Fitting a minibinder to the helical face of TerB

How does a small protein grip a surface that is oily in some places and positively charged in others? That is the problem posed by this site on the tellurite resistance protein TerB from Kordia, where leucines, a methionine and an isoleucine lie among lysines, mostly on helices, beside a short loop. A binder has to cover the nonpolar side chains while leaving the charges with water or a partner. Every structure and binding outcome here comes from computation, and none from measurement.

The target sequence is: MDVTSQTAVVFYQHLGKLFYAMALADKKIKKEEFQAMKKEIALLSLSENYTITDAEIDIEHHITSTFKILYFEKATSQACFDDFVTFKRKYESLFTPSIKKAILKIAGKILASFSNVNKSELMLLAKLSIEFKKNVD

The starting binder, a helical protein of 92 residues, is: DEDAEEAFERLKRRFRPILGDLQNLAEYLLSYMDENGEVNPEELSRIKDEFRDLAREALRARSEEELERILDRAFEAARRVLRAWQEAESRQ

Backbone model:
Amino acid sequence: MDVTSQTAVVFYQHLGKLFYAMALADKKIKKEEFQAMKKEIALLSLSENYTITDAEIDIEHHITSTFKILYFEKATSQACFDDFVTFKRKYESLFTPSIKKAILKIAGKILASFSNVNKSELMLLAKLSIEFKKNVD
Amino acid sequence: DEDAEEAFERLKRRFRPILGDLQNLAEYLLSYMDENGEVNPEELSRIKDEFRDLAREALRARSEEELERILDRAFEAARRVLRAWQEAESRQ
């Protein structure tokens, strides 16, 4: 897939929005939760199955820096999730079945790194799965 | 009386979409495991039956407490599937 470096950066920034929404579903993020997320993102960066471009992109940097900006801005979980869905619908071709599975895996691992997934977090994961099942317009 | 009963019935109708969303998540994750041969068809069918039974119980519920317990069981069922999926993925 011929994906420009700029489009790839925007894609990874929106992954940061999604993971922020998952981690902050109506609660403050704990230090261990943020570290668990960084670990899973680092593993994603090592897997060629999850890259969308041949360009050298610091995937972890773009995801985590977006997360930090949203944290400082006190962005809401719902707003970030909605922004991600809007991006997904605008750039459907980037969201192959393989990429969708990878995103769900990381989102699930972020939630499971906590002792008990709360109801808000589980409902966001449910809404994400519904969005990923919808047909492309 | 009538107002309280009507409010309770409105609450019951609002619970249905939540159960549907949780069932959708569970079935979606099970389909990934099924594609990899990591879940048998009986387990998939049992989860579908479980959510169907929870929906029937919600229709018959007589109190807000009863609805909340049913919802908690639905969350636990979905969480159980999520945990199983993650365990199957970590074996790869």
């Amino acid at each position: 897939m011929d994906v420009t470096s700029q489009t790839a950066v925007v894609f990874y920034q929106h992954l940061g929005k999604l993971f922020y929404a998952m981690a902050l579903a109506d609660k403050k993020i704990k230090k261990e939760e943020f570290q668990a997320m960084k670990k899973e993102i680092a593993l994603l960066s090592l897997s060629e199955n999850y890259t969308i471009t041949d360009a050298e992109i610091d995937i972890e940097h773009h995801i985590t820096s977006t997360f930090k900006i949203l944290y400082f801005e006190k962005a809401t979980s719902q707003a970030c999730f909605d922004d991600f869905v809007t991006f997904k619908r605008k750039y459907e071709s980037l969201f192959t079945p393989s990429i969708k599975k990878a995103i769900l895996k990381i989102a699930g691992k972020i939630l499971a790194s906590f002792s008990n997934v709360n109801k808000s977090e589980l409902m966001l994961l449910a809404k994400l799965s519904i969005e990923f099942k919808k047909n492309v317009d | 009386d009538e107002d309280a009963e009507e409010a309770f019935e409105r609450l019951k109708r609002r619970f249905r979409p939540i159960l549907g969303d949780l069932q959708n998540l569970a079935e979606y994750l099970l389909s990934y495991m099924d594609e990899n041969g990591e879940v048998n068809p009986e387990e998939l069918s049992r989860i579908k039956d479980e959510f169907r039974d929870l929906a029937r119980e919600a229709l018959r519920a007589r109190s807000e407490e009863e609805l909340e317990r049913i919802l908690d069981r639905a969350f636990e069922a979905a969480r159980r599937v999520l945990r199983a999926w993650q365990e199957a993925e970590s074996r790869q």

The binder meets the target with helices 1 and 3. Residues numbered above 92 belong to the target, and all swaps are in the binder. Each design is built on the best so far, the working design, and compared with it.

Could F75W/L82W give the binder a tighter hold on the target? No, the predicted hold is far looser. In helix 3, F75 lies against the target's K119, L122 and M123, and L82 against L125. With both tryptophans, no reliable bound arrangement emerges. The large rings may crowd the interface, but we cannot blame either one individually.

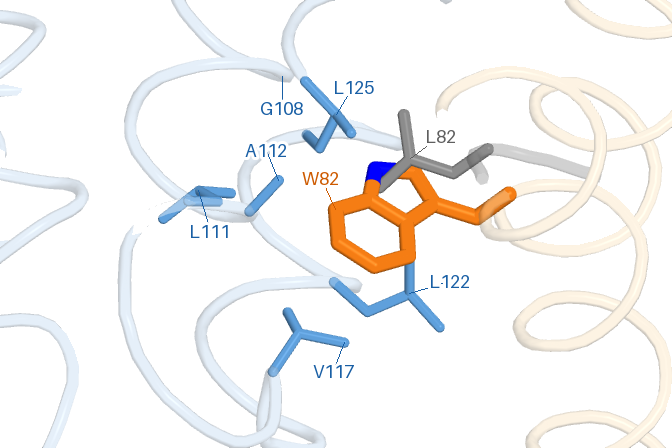
L82W near target G108, L111, A112, V117, L122 and L125, with the old side chain gray, the new one orange and target residues blue. Here and below, any dashes link polar atoms that lie close in one sampled model; a bond that most other predictions lack is treated as absent in the text.

Consider Y32L/P41E. Does it raise, lower or preserve binding? It raises predicted binding. In helix 1, Y32 touches the target's K101 and L104, while leucine keeps only K101. Position 41, in helix 2, has no lasting contact either way, and the binder's E89 loses its salt bridge to K105. These contacts do not explain the gain. Both swaps enter the working design.

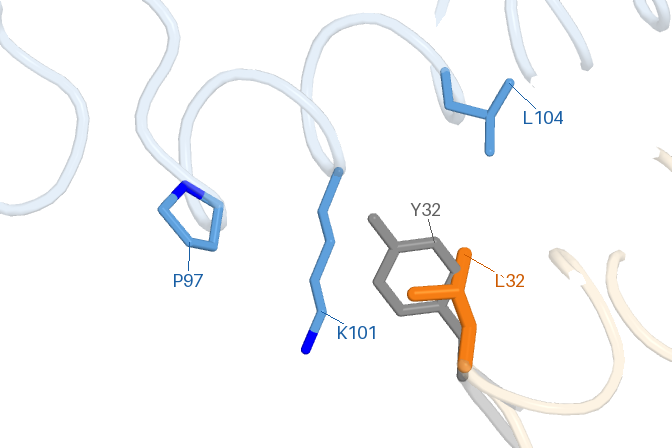
Y32L beside target P97, K101 and L104.

True or false: with L32G/D72S, the binder no longer binds as well as the working design? True, it is predicted to bind less well. Glycine gives up the contact with the target's K101 and tends to destabilize helices. In helix 3, serine only grazes K119, where aspartate forms a salt bridge. Either loss could matter.

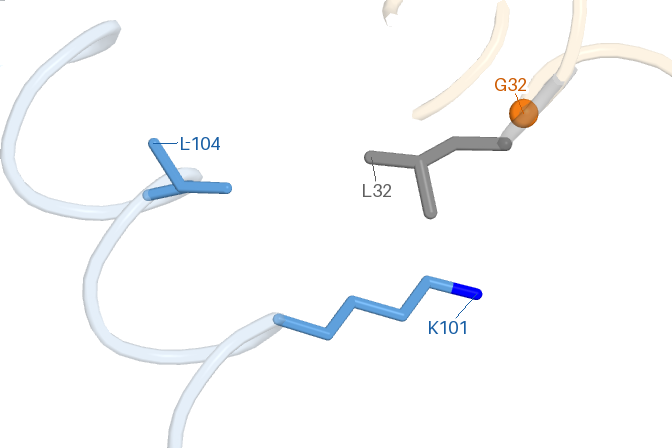
L32G with target K101 and L104.

Does E38S/R83Y bring about stronger binding? No, computed binding stays about level. Loop position 38 makes no regular target contact with either residue. In helix 3, tyrosine improves on arginine's reach, resting on the target's V117 and hydrogen bonding to its backbone. That new contact brings no clear gain in this pairing, and neither swap is kept.

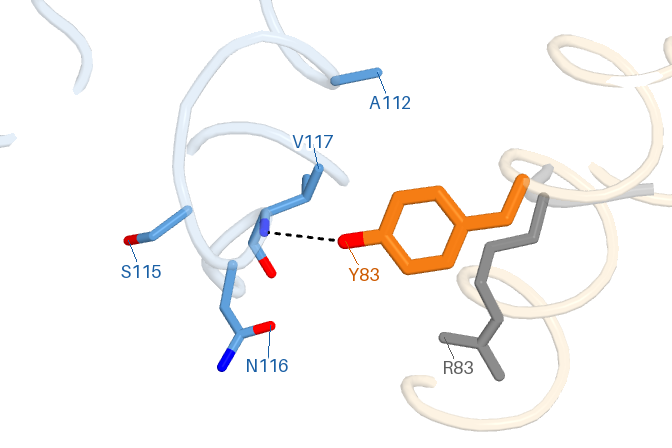
R83Y near target A112, S115, N116 and V117.

Is binding preserved, improved or reduced following I18L/Q86L? Preserved, in the prediction. At 18, in helix 1, leucine covers the target's M123 as isoleucine does. At 86, in helix 3, a hydrogen bond to the G108 backbone gives way to nonpolar contact with G108, while the binder's E89 gains salt bridges to K101 and K105. Gains and losses may cancel, and the working design stands.

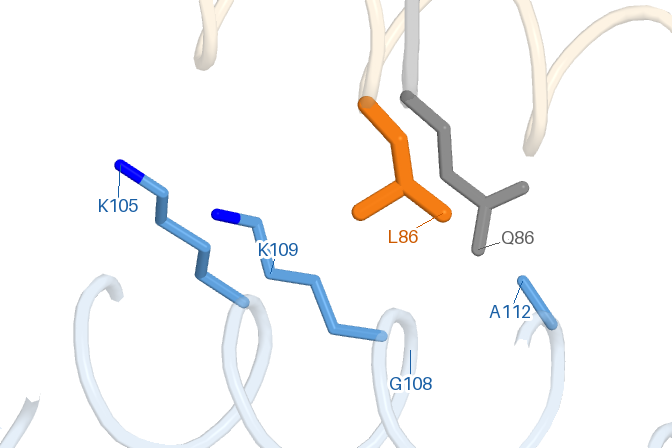
Q86L among target K105, G108, K109 and A112.

Is binding impaired by D21L/L25G? Yes, modelled binding is severely impaired. Both positions are in helix 1, where D21 meets the target's M123 and I130, and L25 covers L122, L125 and A126. The altered binder finds no convincing placement. Stripping a side chain from that oily patch is a plausible cause, though this pair alone cannot establish it.

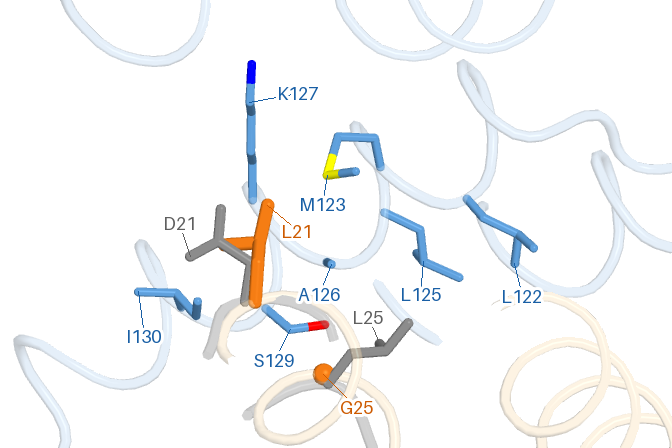
D21L/L25G facing target L122, M123, L125, A126, K127, S129 and I130.

Could F75D/Q86Y tighten the hold? No, the expected hold is much weaker, and the complex cannot be placed with confidence. Aspartate puts a charge where phenylalanine covers the target's L122 and M123, and tyrosine puts a bulky ring where glutamine bonds to G108. Both designs that replace F75 fare badly, which suggests that its size and oiliness suit this spot, but each carries a second swap.

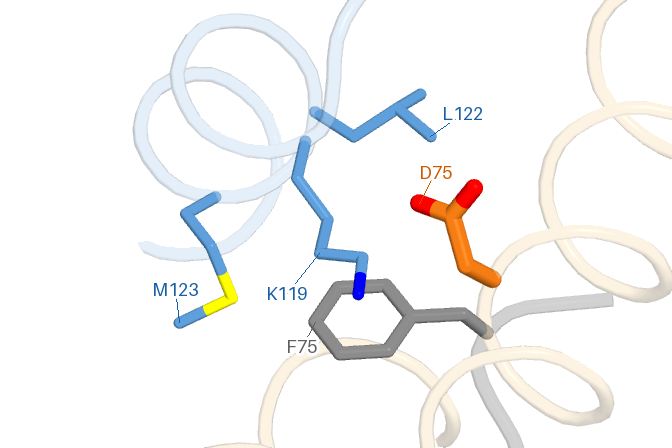
F75D with target K119, L122 and M123.

Now consider R83Y/Q86M. Does binding rise, fall or hold steady? It is predicted to rise. Y83 again engages the target's V117. Methionine trades glutamine's hydrogen bond for a flexible nonpolar chain lying along G108, K109 and A112. Meanwhile, the target's L122 gains contact with R79 and loses it with L22 and L25. Since R83Y brought no gain alongside E38S, methionine or the combination probably matters. Both swaps are carried forward.

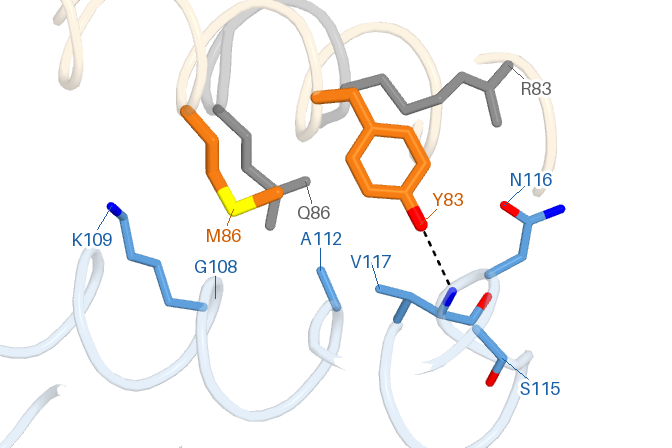
R83Y/Q86M near target G108, K109, A112, S115, N116 and V117.

True or false: with L82F, the binder no longer binds as well as the working design? False, it is predicted to bind better. Leucine at this stage touches the target's V117 and L125. Phenylalanine keeps those and reaches G108, L111, A112 and L122. The binder's W85 also gains G108, while R79 lets go of L122. The ring appears to fill a nonpolar hollow that leucine leaves partly empty, and the earlier tryptophan may have been too large or undone by its partner swap. F82 joins the working design.

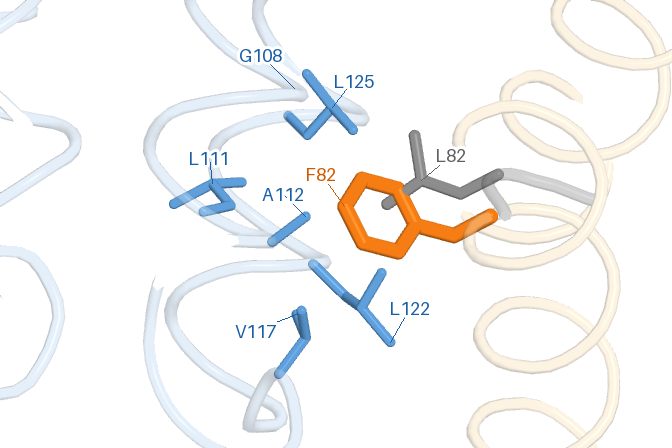
L82F amid target G108, L111, A112, V117, L122 and L125.

Does L29N/E35K strengthen binding? No, computed binding weakens sharply. In helix 1, L29 brushes the target's L104 and E35 forms a salt bridge with K101, and both contacts disappear. The new lysine may be repelled by this lysine-rich surface, or asparagine may disturb the packing of the binder's helix.

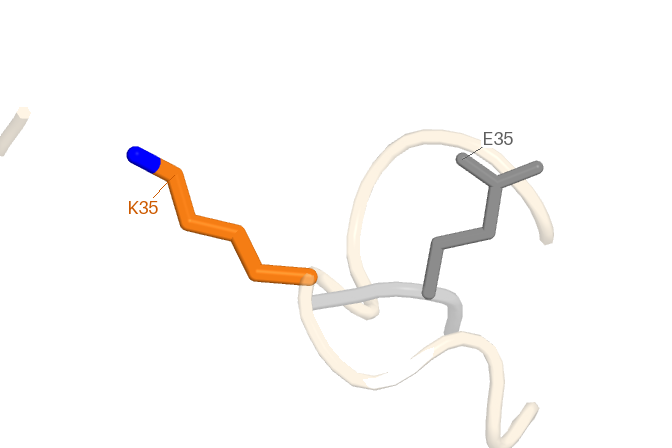
E35K, with the old binder laid onto the new pose and no target residue close enough to draw.

Is binding preserved, improved or reduced after E76D? The model has it preserved. This helix 3 position has no persistent target contact before or after, and the shorter side chain keeps its negative charge. The swap is set aside.

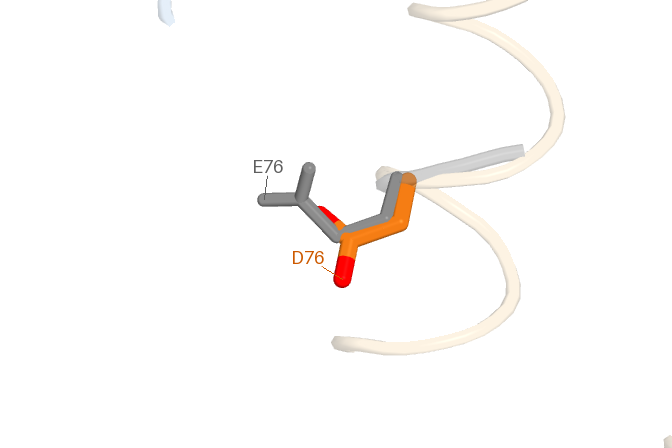
E76D, with no target residue close enough to draw.

Does Y28W/L29V impair binding? Yes, predicted binding drops. Y28, in helix 1, spans the target's L104, S129 and K133, but tryptophan retains only L104. Valine also loses L29's light touch on L104. Tyrosine may better suit this partly polar spot, although both replacements tried at 29 accompany losses, so that leucine could matter too.

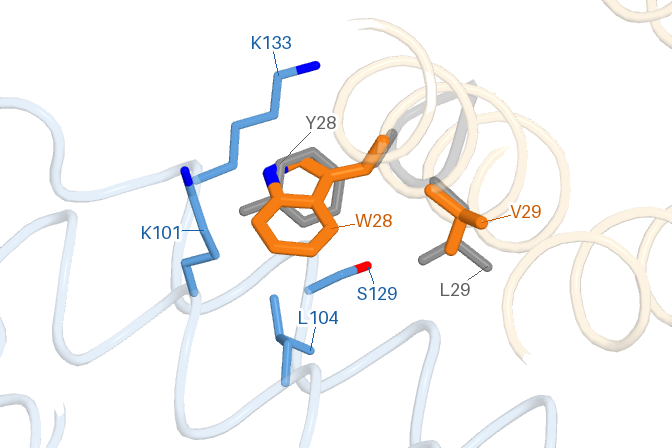
Y28W/L29V near target K101, L104, S129 and K133.

Could W85Y/E89M give a tighter hold? No, the modelled hold stays similar. Near the end of helix 3, W85 rests on the target's L104, K105 and G108, whereas tyrosine only skims K101, L104 and K105. Methionine gives up E89's salt bridge to K105, present again in the working design, and the binder's M86 loses A112. The contacts do not explain why this costs so little. Neither swap is retained.

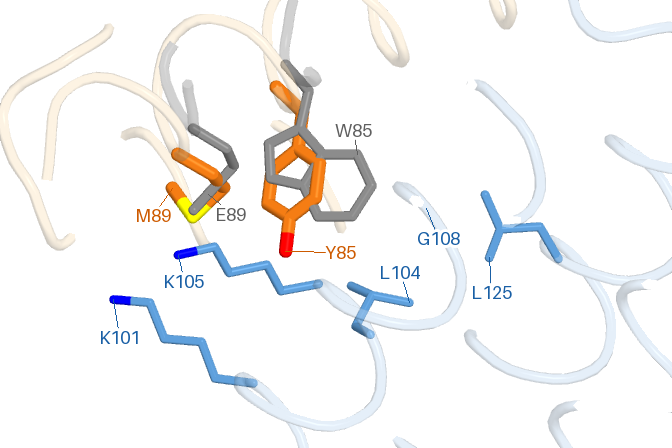
W85Y/E89M with target K101, L104, K105, G108 and L125.

Consider D21L by itself. Does it raise, lower or preserve binding? It preserves predicted binding and is not adopted. Leucine meets the target's M123 and I130 just as aspartate does, and hydrogen bonds appear from N24 to K133 and from S90 to K109. This points to L25G as the likelier cause of the earlier collapse, though the working design has changed since then.

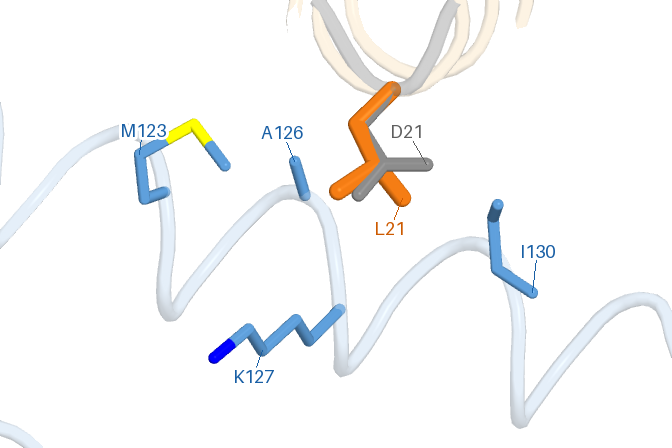
D21L beside target M123, A126, K127 and I130.

True or false: with N24Q/L25I, the binder falls short of the working design? True, it is expected to bind far less well. Yet position 24, in helix 1, still touches the target's I130, and position 25 still touches L125 and A126, so the contacts offer no explanation. Isoleucine branches closer to the backbone and may fit poorly, but the longer glutamine could also be responsible.

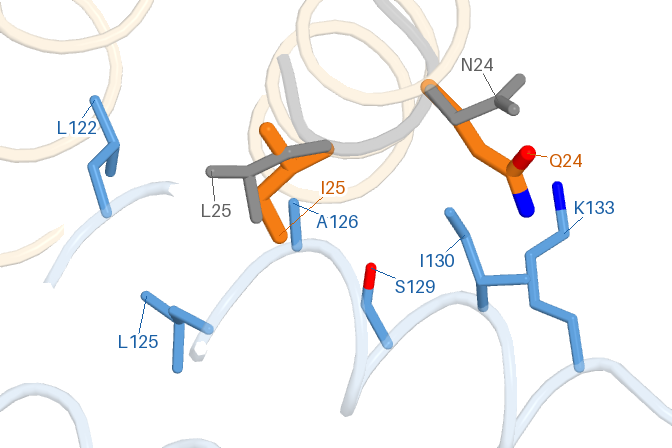
N24Q/L25I facing target L122, L125, A126, S129, I130 and K133.

Does E35N bring about stronger binding? No, predicted binding roughly matches the working design, which stays as it is. Asparagine loses the salt bridge to the target's K101, so that bridge appears dispensable. The damage from L29N/E35K therefore more likely comes from the added positive charge or the change at 29.

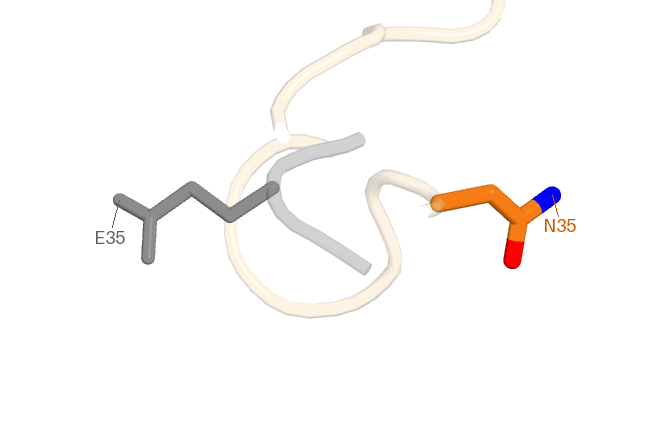
E35N, with the old binder laid onto the new pose and no target residue near enough to show.

Is binding preserved, improved or reduced following I70V? Preserved, by computation. Neither residue at this helix 3 position stays in touch with the target. A hydrogen bond from the binder's S90 to K109 appears without clear benefit, and the swap is left out.

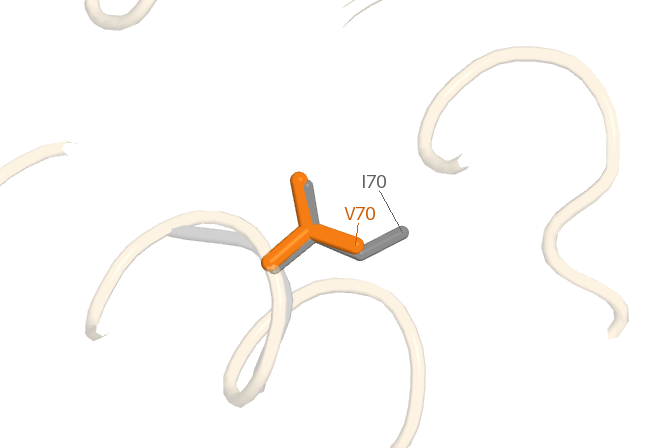
I70V, with no target residue near enough to show.

The best design overall carries Y32L/P41E/L82F/R83Y/Q86M. It is predicted to bind far better than the start, with a confidently modelled interface.

Its sequence is: DEDAEEAFERLKRRFRPILGDLQNLAEYLLSLMDENGEVNEEELSRIKDEFRDLAREALRARSEEELERILDRAFEAARRVFYAWMEAESRQ

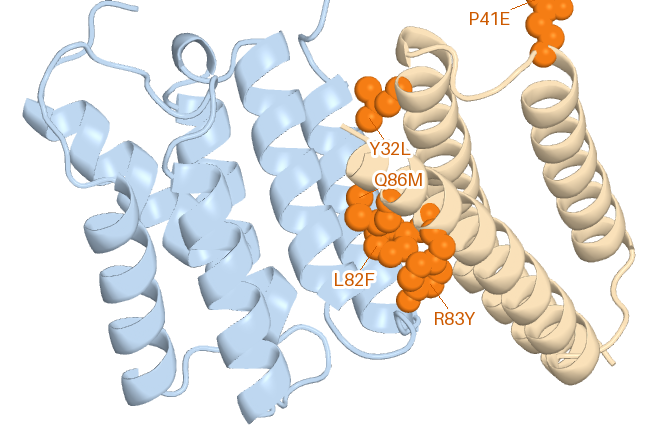
The whole final complex, with the target pale blue, the binder pale orange and side chains that differ from the start as orange spheres.

So what does this target want? The predictions favor a closely fitted nonpolar center. The clearest evidence is for phenylalanine at binder position 82, in the hollow lined by the target's L111, A112, V117, L122 and L125. Evidence from paired swaps favors methionine at 86 along G108 to A112, with tyrosine at 83 against the V117 loop. It also favors keeping F75 over L122 and M123, L25 over L125 and A126 with N24 beside it, Y28 and L29 near L104, and leucine at 32 against K101.

Around that center, acidic binder residues meet the target's lysines. D72, paired with K119, seems worth keeping, while the salt bridges from E35 and E89 look optional, and positions 18, 21 and 85 tolerate the alternatives tried. The predictions argue against glycine at contacting helix positions, charge at 75, lysine at 35 and tryptophan at 28, 75 or 82, although each was tried only alongside another swap. Even a change as modest as N24Q/L25I carries a heavy predicted cost, so shape appears to matter as much as oiliness.